# Designing a minibinder for Crassostrea thiopurine S-methyltransferase

Target sequence: MLTRPGMRIFVPLCGKAVEMKWLLDHGHKVVGLEVAPVPCKAFFEENGIPYDVKDMAGIPGEKYESLDHNMIIYSCDFFRFTVDICGEFDGIWDSGGLNAMAVEDREAYIHVIRGLMGKGCINLTEFVNFDKSMTDEKSMTKEELEKAFGEGFTVEDVKKIEAPERFKSIGCDTLQLFAITKI

Starting binder: MPRLLWSLFTAEEDLVRRVPGNPEAKERVEKLRRALQRLVEALDDPERVRPVIKEINQIMKEIRKRMRKNGISPSYLALFAPRLQKFRLARDLQ

Here is the predicted structure of the unmutated complex.
Amino acid sequence: MLTRPGMRIFVPLCGKAVEMKWLLDHGHKVVGLEVAPVPCKAFFEENGIPYDVKDMAGIPGEKYESLDHNMIIYSCDFFRFTVDICGEFDGIWDSGGLNAMAVEDREAYIHVIRGLMGKGCINLTEFVNFDKSMTDEKSMTKEELEKAFGEGFTVEDVKKIEAPERFKSIGCDTLQLFAITKI
Amino acid sequence: MPRLLWSLFTAEEDLVRRVPGNPEAKERVEKLRRALQRLVEALDDPERVRPVIKEINQIMKEIRKRMRKNGISPSYLALFAPRLQKFRLARDLQ
């Protein structure tokens, strides 16, 4: 799905996720967004990627950019981020963003995401479903995603697996992956 | 240390930095830090792991409630959402 080289891929609420290094190594241009600056810096330094830091124009925040320009992390408020800052994307890797939103914040979150998706964009959204005894948080169904993204988007239920034993012992029940495509 | 627990600890310095100067807010974040430390100490004791994780989730929930009451953006609330180290499932599907 995110297999052709040269794609521009957005990673919302990215922290210092190792997936960004994997995407870079596969020839993609990667843009992350993370409100906390410590993981932004840690990503570049732990991966040995030379980078510059400068203030963002127009909204509070900092832009961390590799010297080769293939890796950017915006350290800013997700809900102030717009297509005017960085343009549209060919792909989105959402493994820690939507799932981390409280139910009441998800509509606004998806509104931001939709505005960043270029035509034909593939959004891979992952949910980690926890044992109900451990947390009140909810994932989303395919039907809920279809309703929330609305017309112009398709949702495919790509895969759902049982969590490995080591994760079940700490309350992780299943992992689920959706592919959301802008028509 | 299992990679699952690294995501719980990597934001510790950010948690301290992002907490307002309010003494009650600092105490809640320090309570979280101590609970995370107890989780590390319980890794070899499965019967203790689940109660400590539940305590951590409750502390994070309290932090999020206070942040929302004070008008703080959901971007910051998400720092305290229950998160576990993710599987490499999406990569394996590529």

All structures and outcomes here are computed rather than measured, so real binding may differ.

## Contacts along the binder's helices

Q: Do D14->N, I53->R and F87->H reduce the starting binder's affinity?

A: Yes, predicted affinity falls sharply. The original residues touch target V38, M134/I170 and F167/L175, respectively. The variant cannot be placed reliably, perhaps because these nonpolar surfaces suit arginine and histidine poorly.

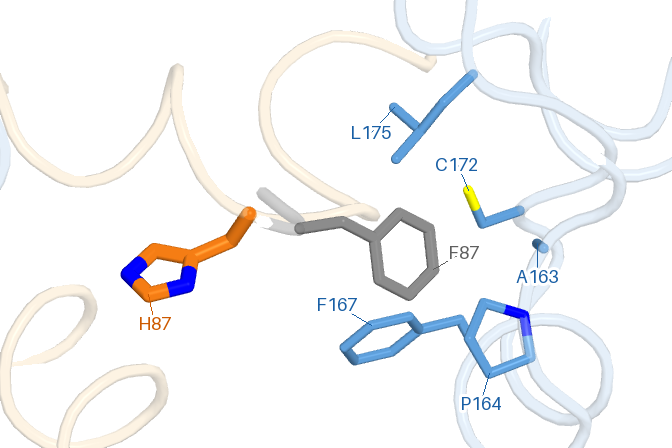
F87->H overlaid on the earlier pose near target F167 and L175, with the old side chain gray, the new one orange and target residues blue. These views use one predicted model apiece and draw its polar contacts as dashes; only those that persist from model to model count as bonds in the text.

Q: Is the binder improved by L4->I and R68->S?

A: It appears not; modelled binding is far worse, with no trustworthy placement. Binder L4 has no stable contact, whereas R68 forms salt bridges with target E104 and D105, making the lost charge the likelier cause.

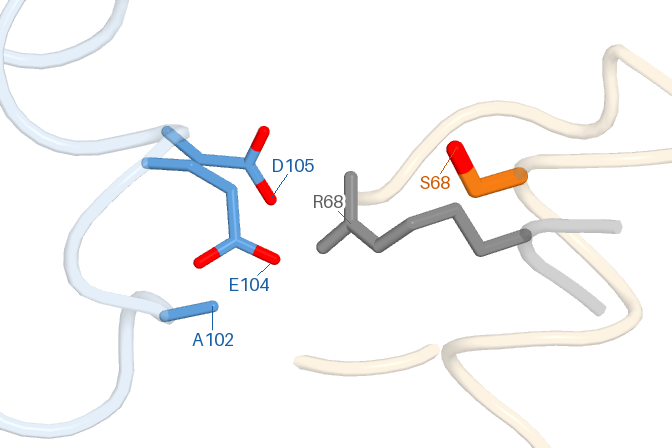
R68->S beside target A102, E104 and D105.

Q: Claim: the P74->T variant binds better than the starting design. Agree or disagree?

A: Disagree; it is predicted to bind much worse. Proline rests against target F79 and D105, and its rigid ring may also steady the start of helix 4. With threonine, the binder's position becomes uncertain.

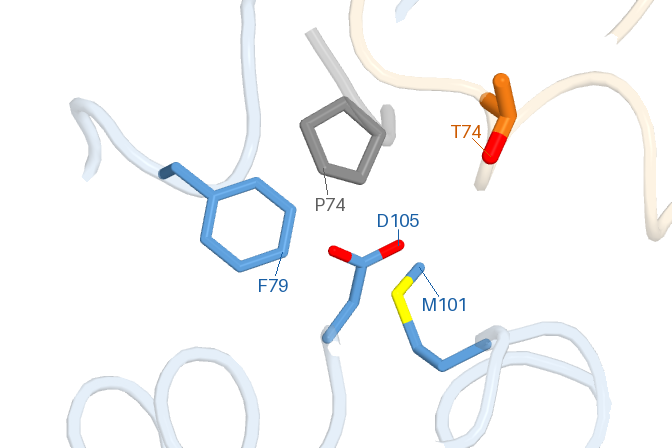
P74->T overlaid on the earlier pose near target F79, M101 and D105.

## Helix 4 and its neighbours

Q: Do I53->M, A81->K and P82->H reduce affinity?

A: No, predicted affinity rises, and this becomes the best design so far. The binder shifts: K81 trades alanine's contact with target A100 for a salt bridge to E137. Position 82 leaves E137 to fit against target L13, G96 and A100 and hydrogen-bond to the S95 backbone. Binder M53 keeps target M134 but loses I170. The new polar pairings plausibly help, though no mutation is tested alone.

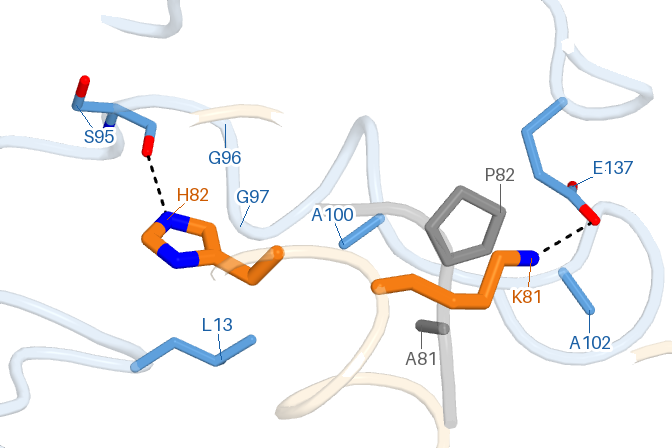
P82->H and A81->K near target L13, S95 and E137, with the old binder overlaid on the new pose.

Q: Is this binder improved by R3->P and L79->H?

A: It appears not; computed binding hardly changes, and neither is kept. Position 3 loses target K16 and a salt bridge to E46. Binder H79 retains leucine's contacts and hydrogen-bonds to target E34, while binder R83 loses its bridge there. Gains and losses may cancel.

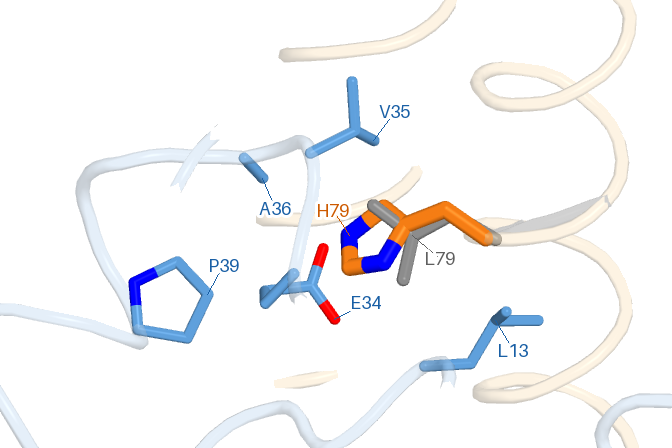
L79->H beside target E34, V35 and A36.

Q: Claim: adding P74->T to the best design so far improves binding. Agree or disagree?

A: Disagree; predicted binding is far weaker. Threonine hydrogen-bonds to target D105 but gives up proline's packing against F79 and D105, apparently a poor exchange.

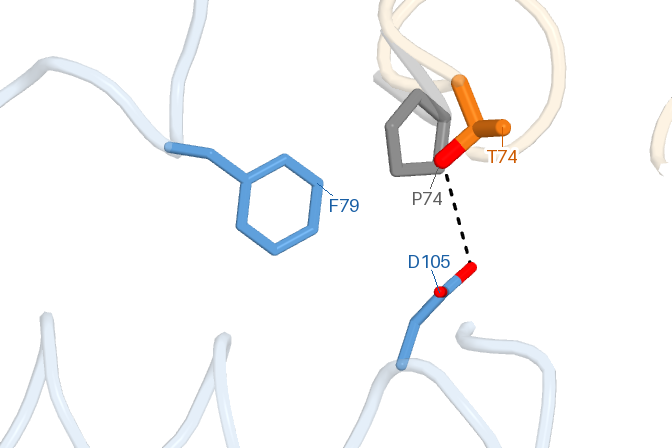
P74->T beside target F79 and D105.

Q: Does S7->V reduce affinity?

A: Yes, affinity is expected to decrease. Serine only grazes target K16, and valine makes no lasting contact. The cost may be indirect: binder R3 loses its hydrogen bond to the K16 backbone, and binder W6 loses target A42.

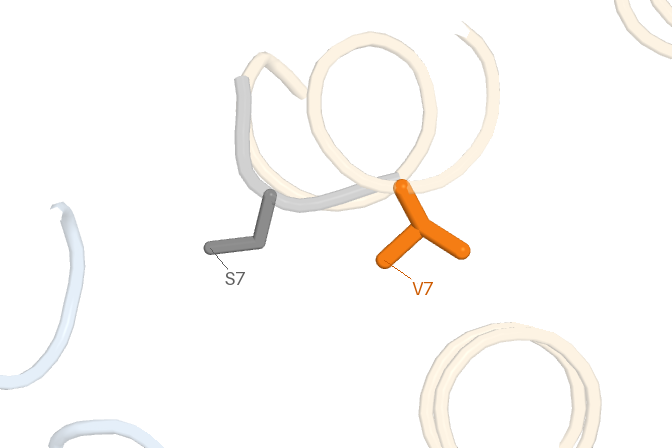
S7->V, with no target residue near enough to draw.

Q: Is the binder improved by S75->T, A78->V and K81->Q?

A: It appears not; modelled binding worsens. Position 75 loses its hydrogen bond to target D77, and neutral Q81 loses the salt bridge to target E137. Binder V78 adds target L13 alongside M101, which may be too little compensation.

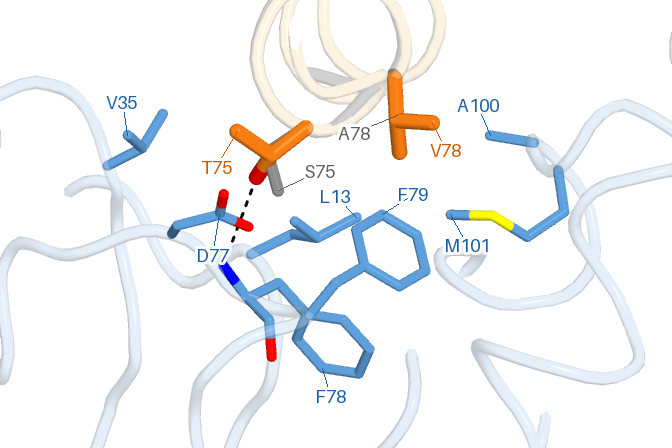
S75->T and A78->V near target L13, D77, F79 and M101.

## Around target M134 and F167

Q: Claim: the R50->E variant beats the best design so far. Agree or disagree?

A: Disagree; it is predicted to be about equal, so R50 stays. Glutamate loses the salt bridge to target D131 and the hydrogen bond to S133 but still lies against M134. Those polar links seem dispensable.

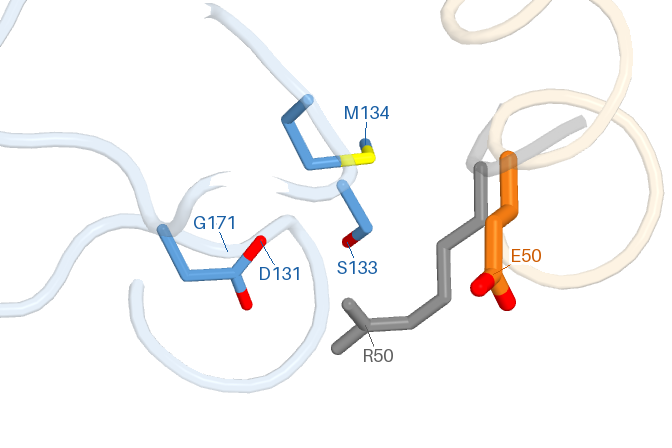
R50->E beside target D131, S133 and M134.

Q: Do Q85->N and R88->A reduce affinity?

A: No, computed affinity increases, and both are carried forward. Position 85 goes from brushing target G96, N99 and A100 to brushing F130. Position 88 gives up target F130 and M134 and just reaches I170. Elsewhere, binder T10 gains target P39, binder V49 gains I170, and binder R64 replaces K81 as the partner of target E137. Smaller side chains may let the helices settle better.

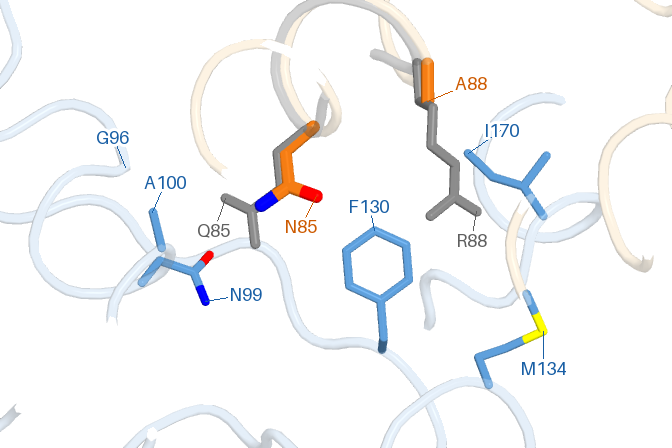
R88->A and Q85->N near target A100, F130, M134 and I170.

Q: Is this binder improved by A90->F?

A: It appears so; predicted binding strengthens, and F90 is kept. Alanine makes no consistent contact, whereas phenylalanine meets target F167. This lone mutation suggests a benefit from packing the two aromatic rings together.

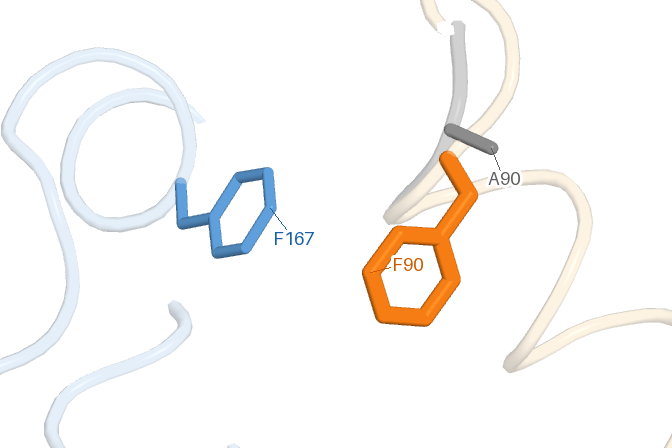
A90->F beside target F167.

Q: Claim: the variant with W6->I, N57->M and F90->W binds better. Agree or disagree?

A: Disagree; modelled binding is much worse. Binder W6 spans target K16, V38, P39 and A42, all lost with isoleucine, and the bulkier W90 loses target F167. Position 57 swaps a hydrogen bond to the target M134 backbone for packing against F130 and M134. Any of these could contribute.

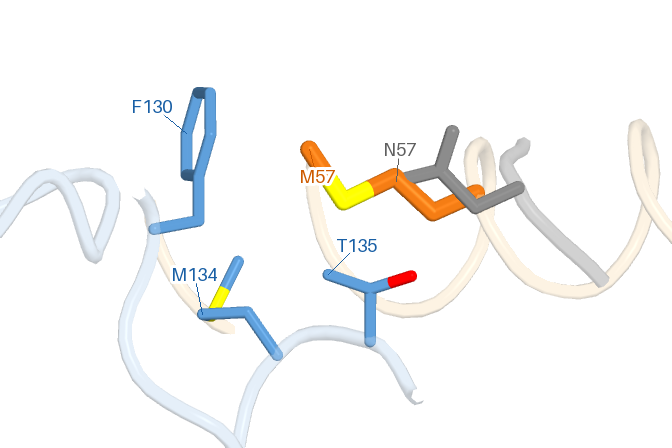
N57->M beside target F130, M134 and T135.

## Around target K16, E34 and F79

Q: Do T10->Q, R50->P and P74->N reduce affinity?

A: Yes, predicted affinity drops. Binder T10 sits against target V38 and P39, while glutamine only skims V38. Binder N74 hydrogen-bonds to target D105 but loses F79. Binder P50 trades polar links for added packing against target S133 and I170, and may strain its helix. Their effects cannot be separated.

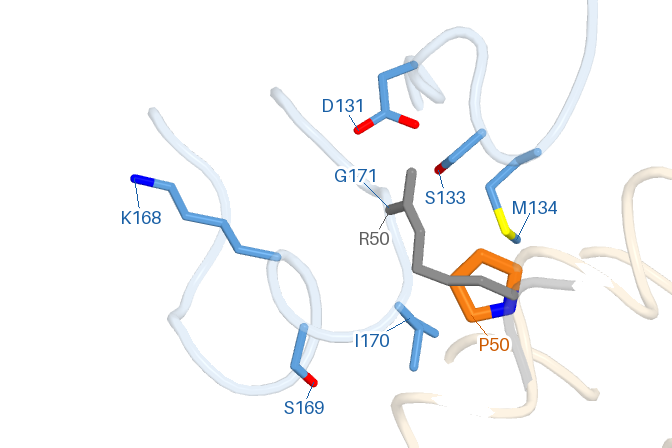
R50->P near target D131, S133, M134 and I170.

Q: Is the binder improved by S7->V with P74->T?

A: It appears not; computed binding worsens greatly. Valine now presses on target K16, which serine only grazes. Threonine again replaces proline's packing with a hydrogen bond to target D105, and binder S75 loses its bond to the target F78 backbone. The earlier single mutations suggest P74->T costs more.

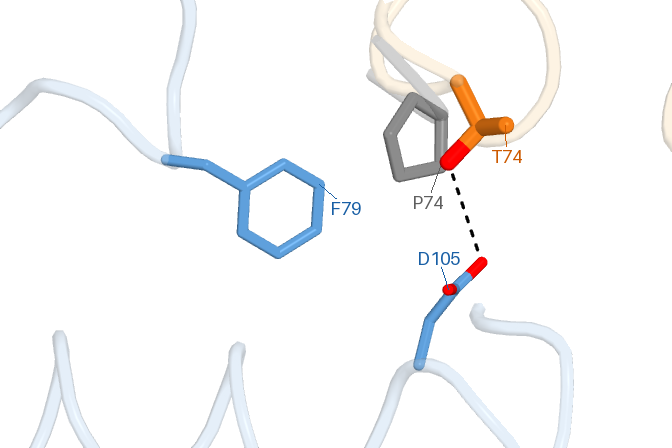
P74->T next to target F79 and D105.

Q: Claim: the variant with A11->N and L79->H beats the best design so far. Agree or disagree?

A: Disagree; it is expected to bind worse. Position 11, previously free of steady contacts, reaches target P37. Binder H79 keeps target E34 and V35, adds L13 and L33, and hydrogen-bonds to E34. However, binder R3 and W6 lose target K16. Since L79->H appeared earlier in a neutral variant, the altered helix 1 contacts may be responsible.

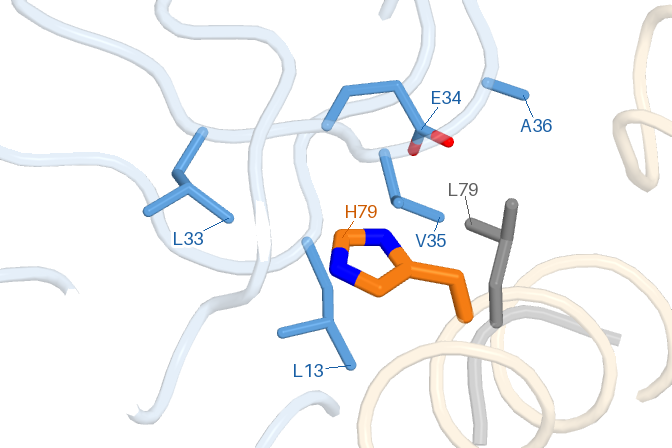
L79->H near target L13, L33, E34 and V35.

Q: Does R83->A reduce affinity?

A: Yes, modelled affinity decreases, so R83 stays. Arginine forms a salt bridge with target E34 and a hydrogen bond to the L13 backbone. Short, uncharged alanine makes neither, which probably explains the decline.

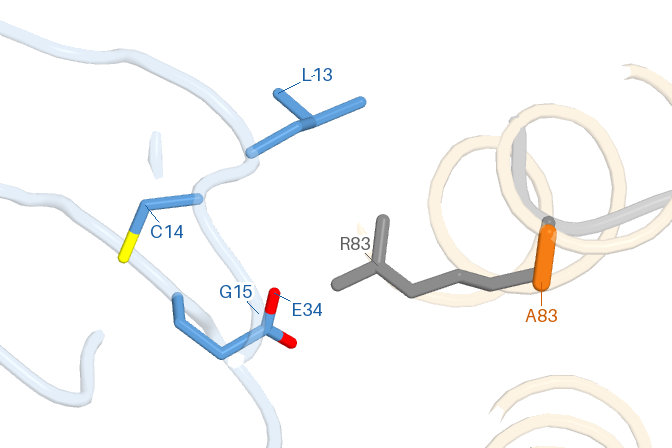
R83->A near target L13 and E34.

## The whole interface

The best design overall carries I53->M, A81->K, P82->H, Q85->N, R88->A and A90->F, and is predicted to bind far better than the start.

Final binder: MPRLLWSLFTAEEDLVRRVPGNPEAKERVEKLRRALQRLVEALDDPERVRPVMKEINQIMKEIRKRMRKNGISPSYLALFKHRLNKFALFRDLQ

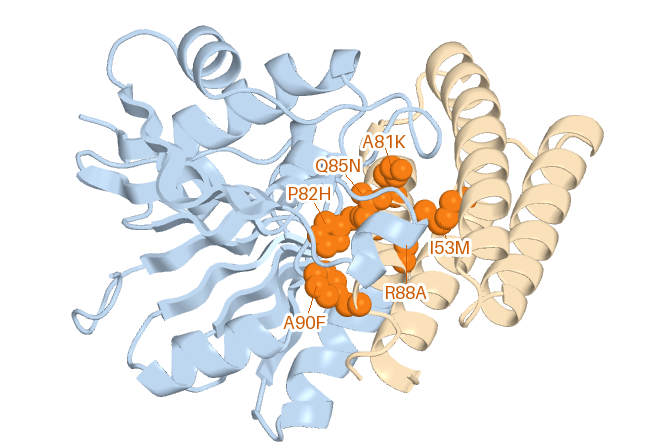
The final complex, with the target pale blue, the binder pale orange and mutated side chains as orange spheres.

The predictions most clearly favor a binder with proline at 74 against target F79 and D105, arginine at 83 paired with target E34, and phenylalanine at 90 against target F167. They also prefer serine to valine at binder position 7.

With less certainty, since these mutations came in groups, they favor a broad aromatic at 6 against target K16, V38 and P39, a positive charge at 68 by target E104 and D105, and serine at 75 for target D77. The same holds for histidine at 82 near target S95 and smaller side chains at 85 and 88. Binder position 50 tolerates either charge.

The predictions argue against trading proline's packing at 74 for a hydrogen bond, removing the positive partners of target E34 or E104, and loosening helix 1 from target K16 without a compensating gain.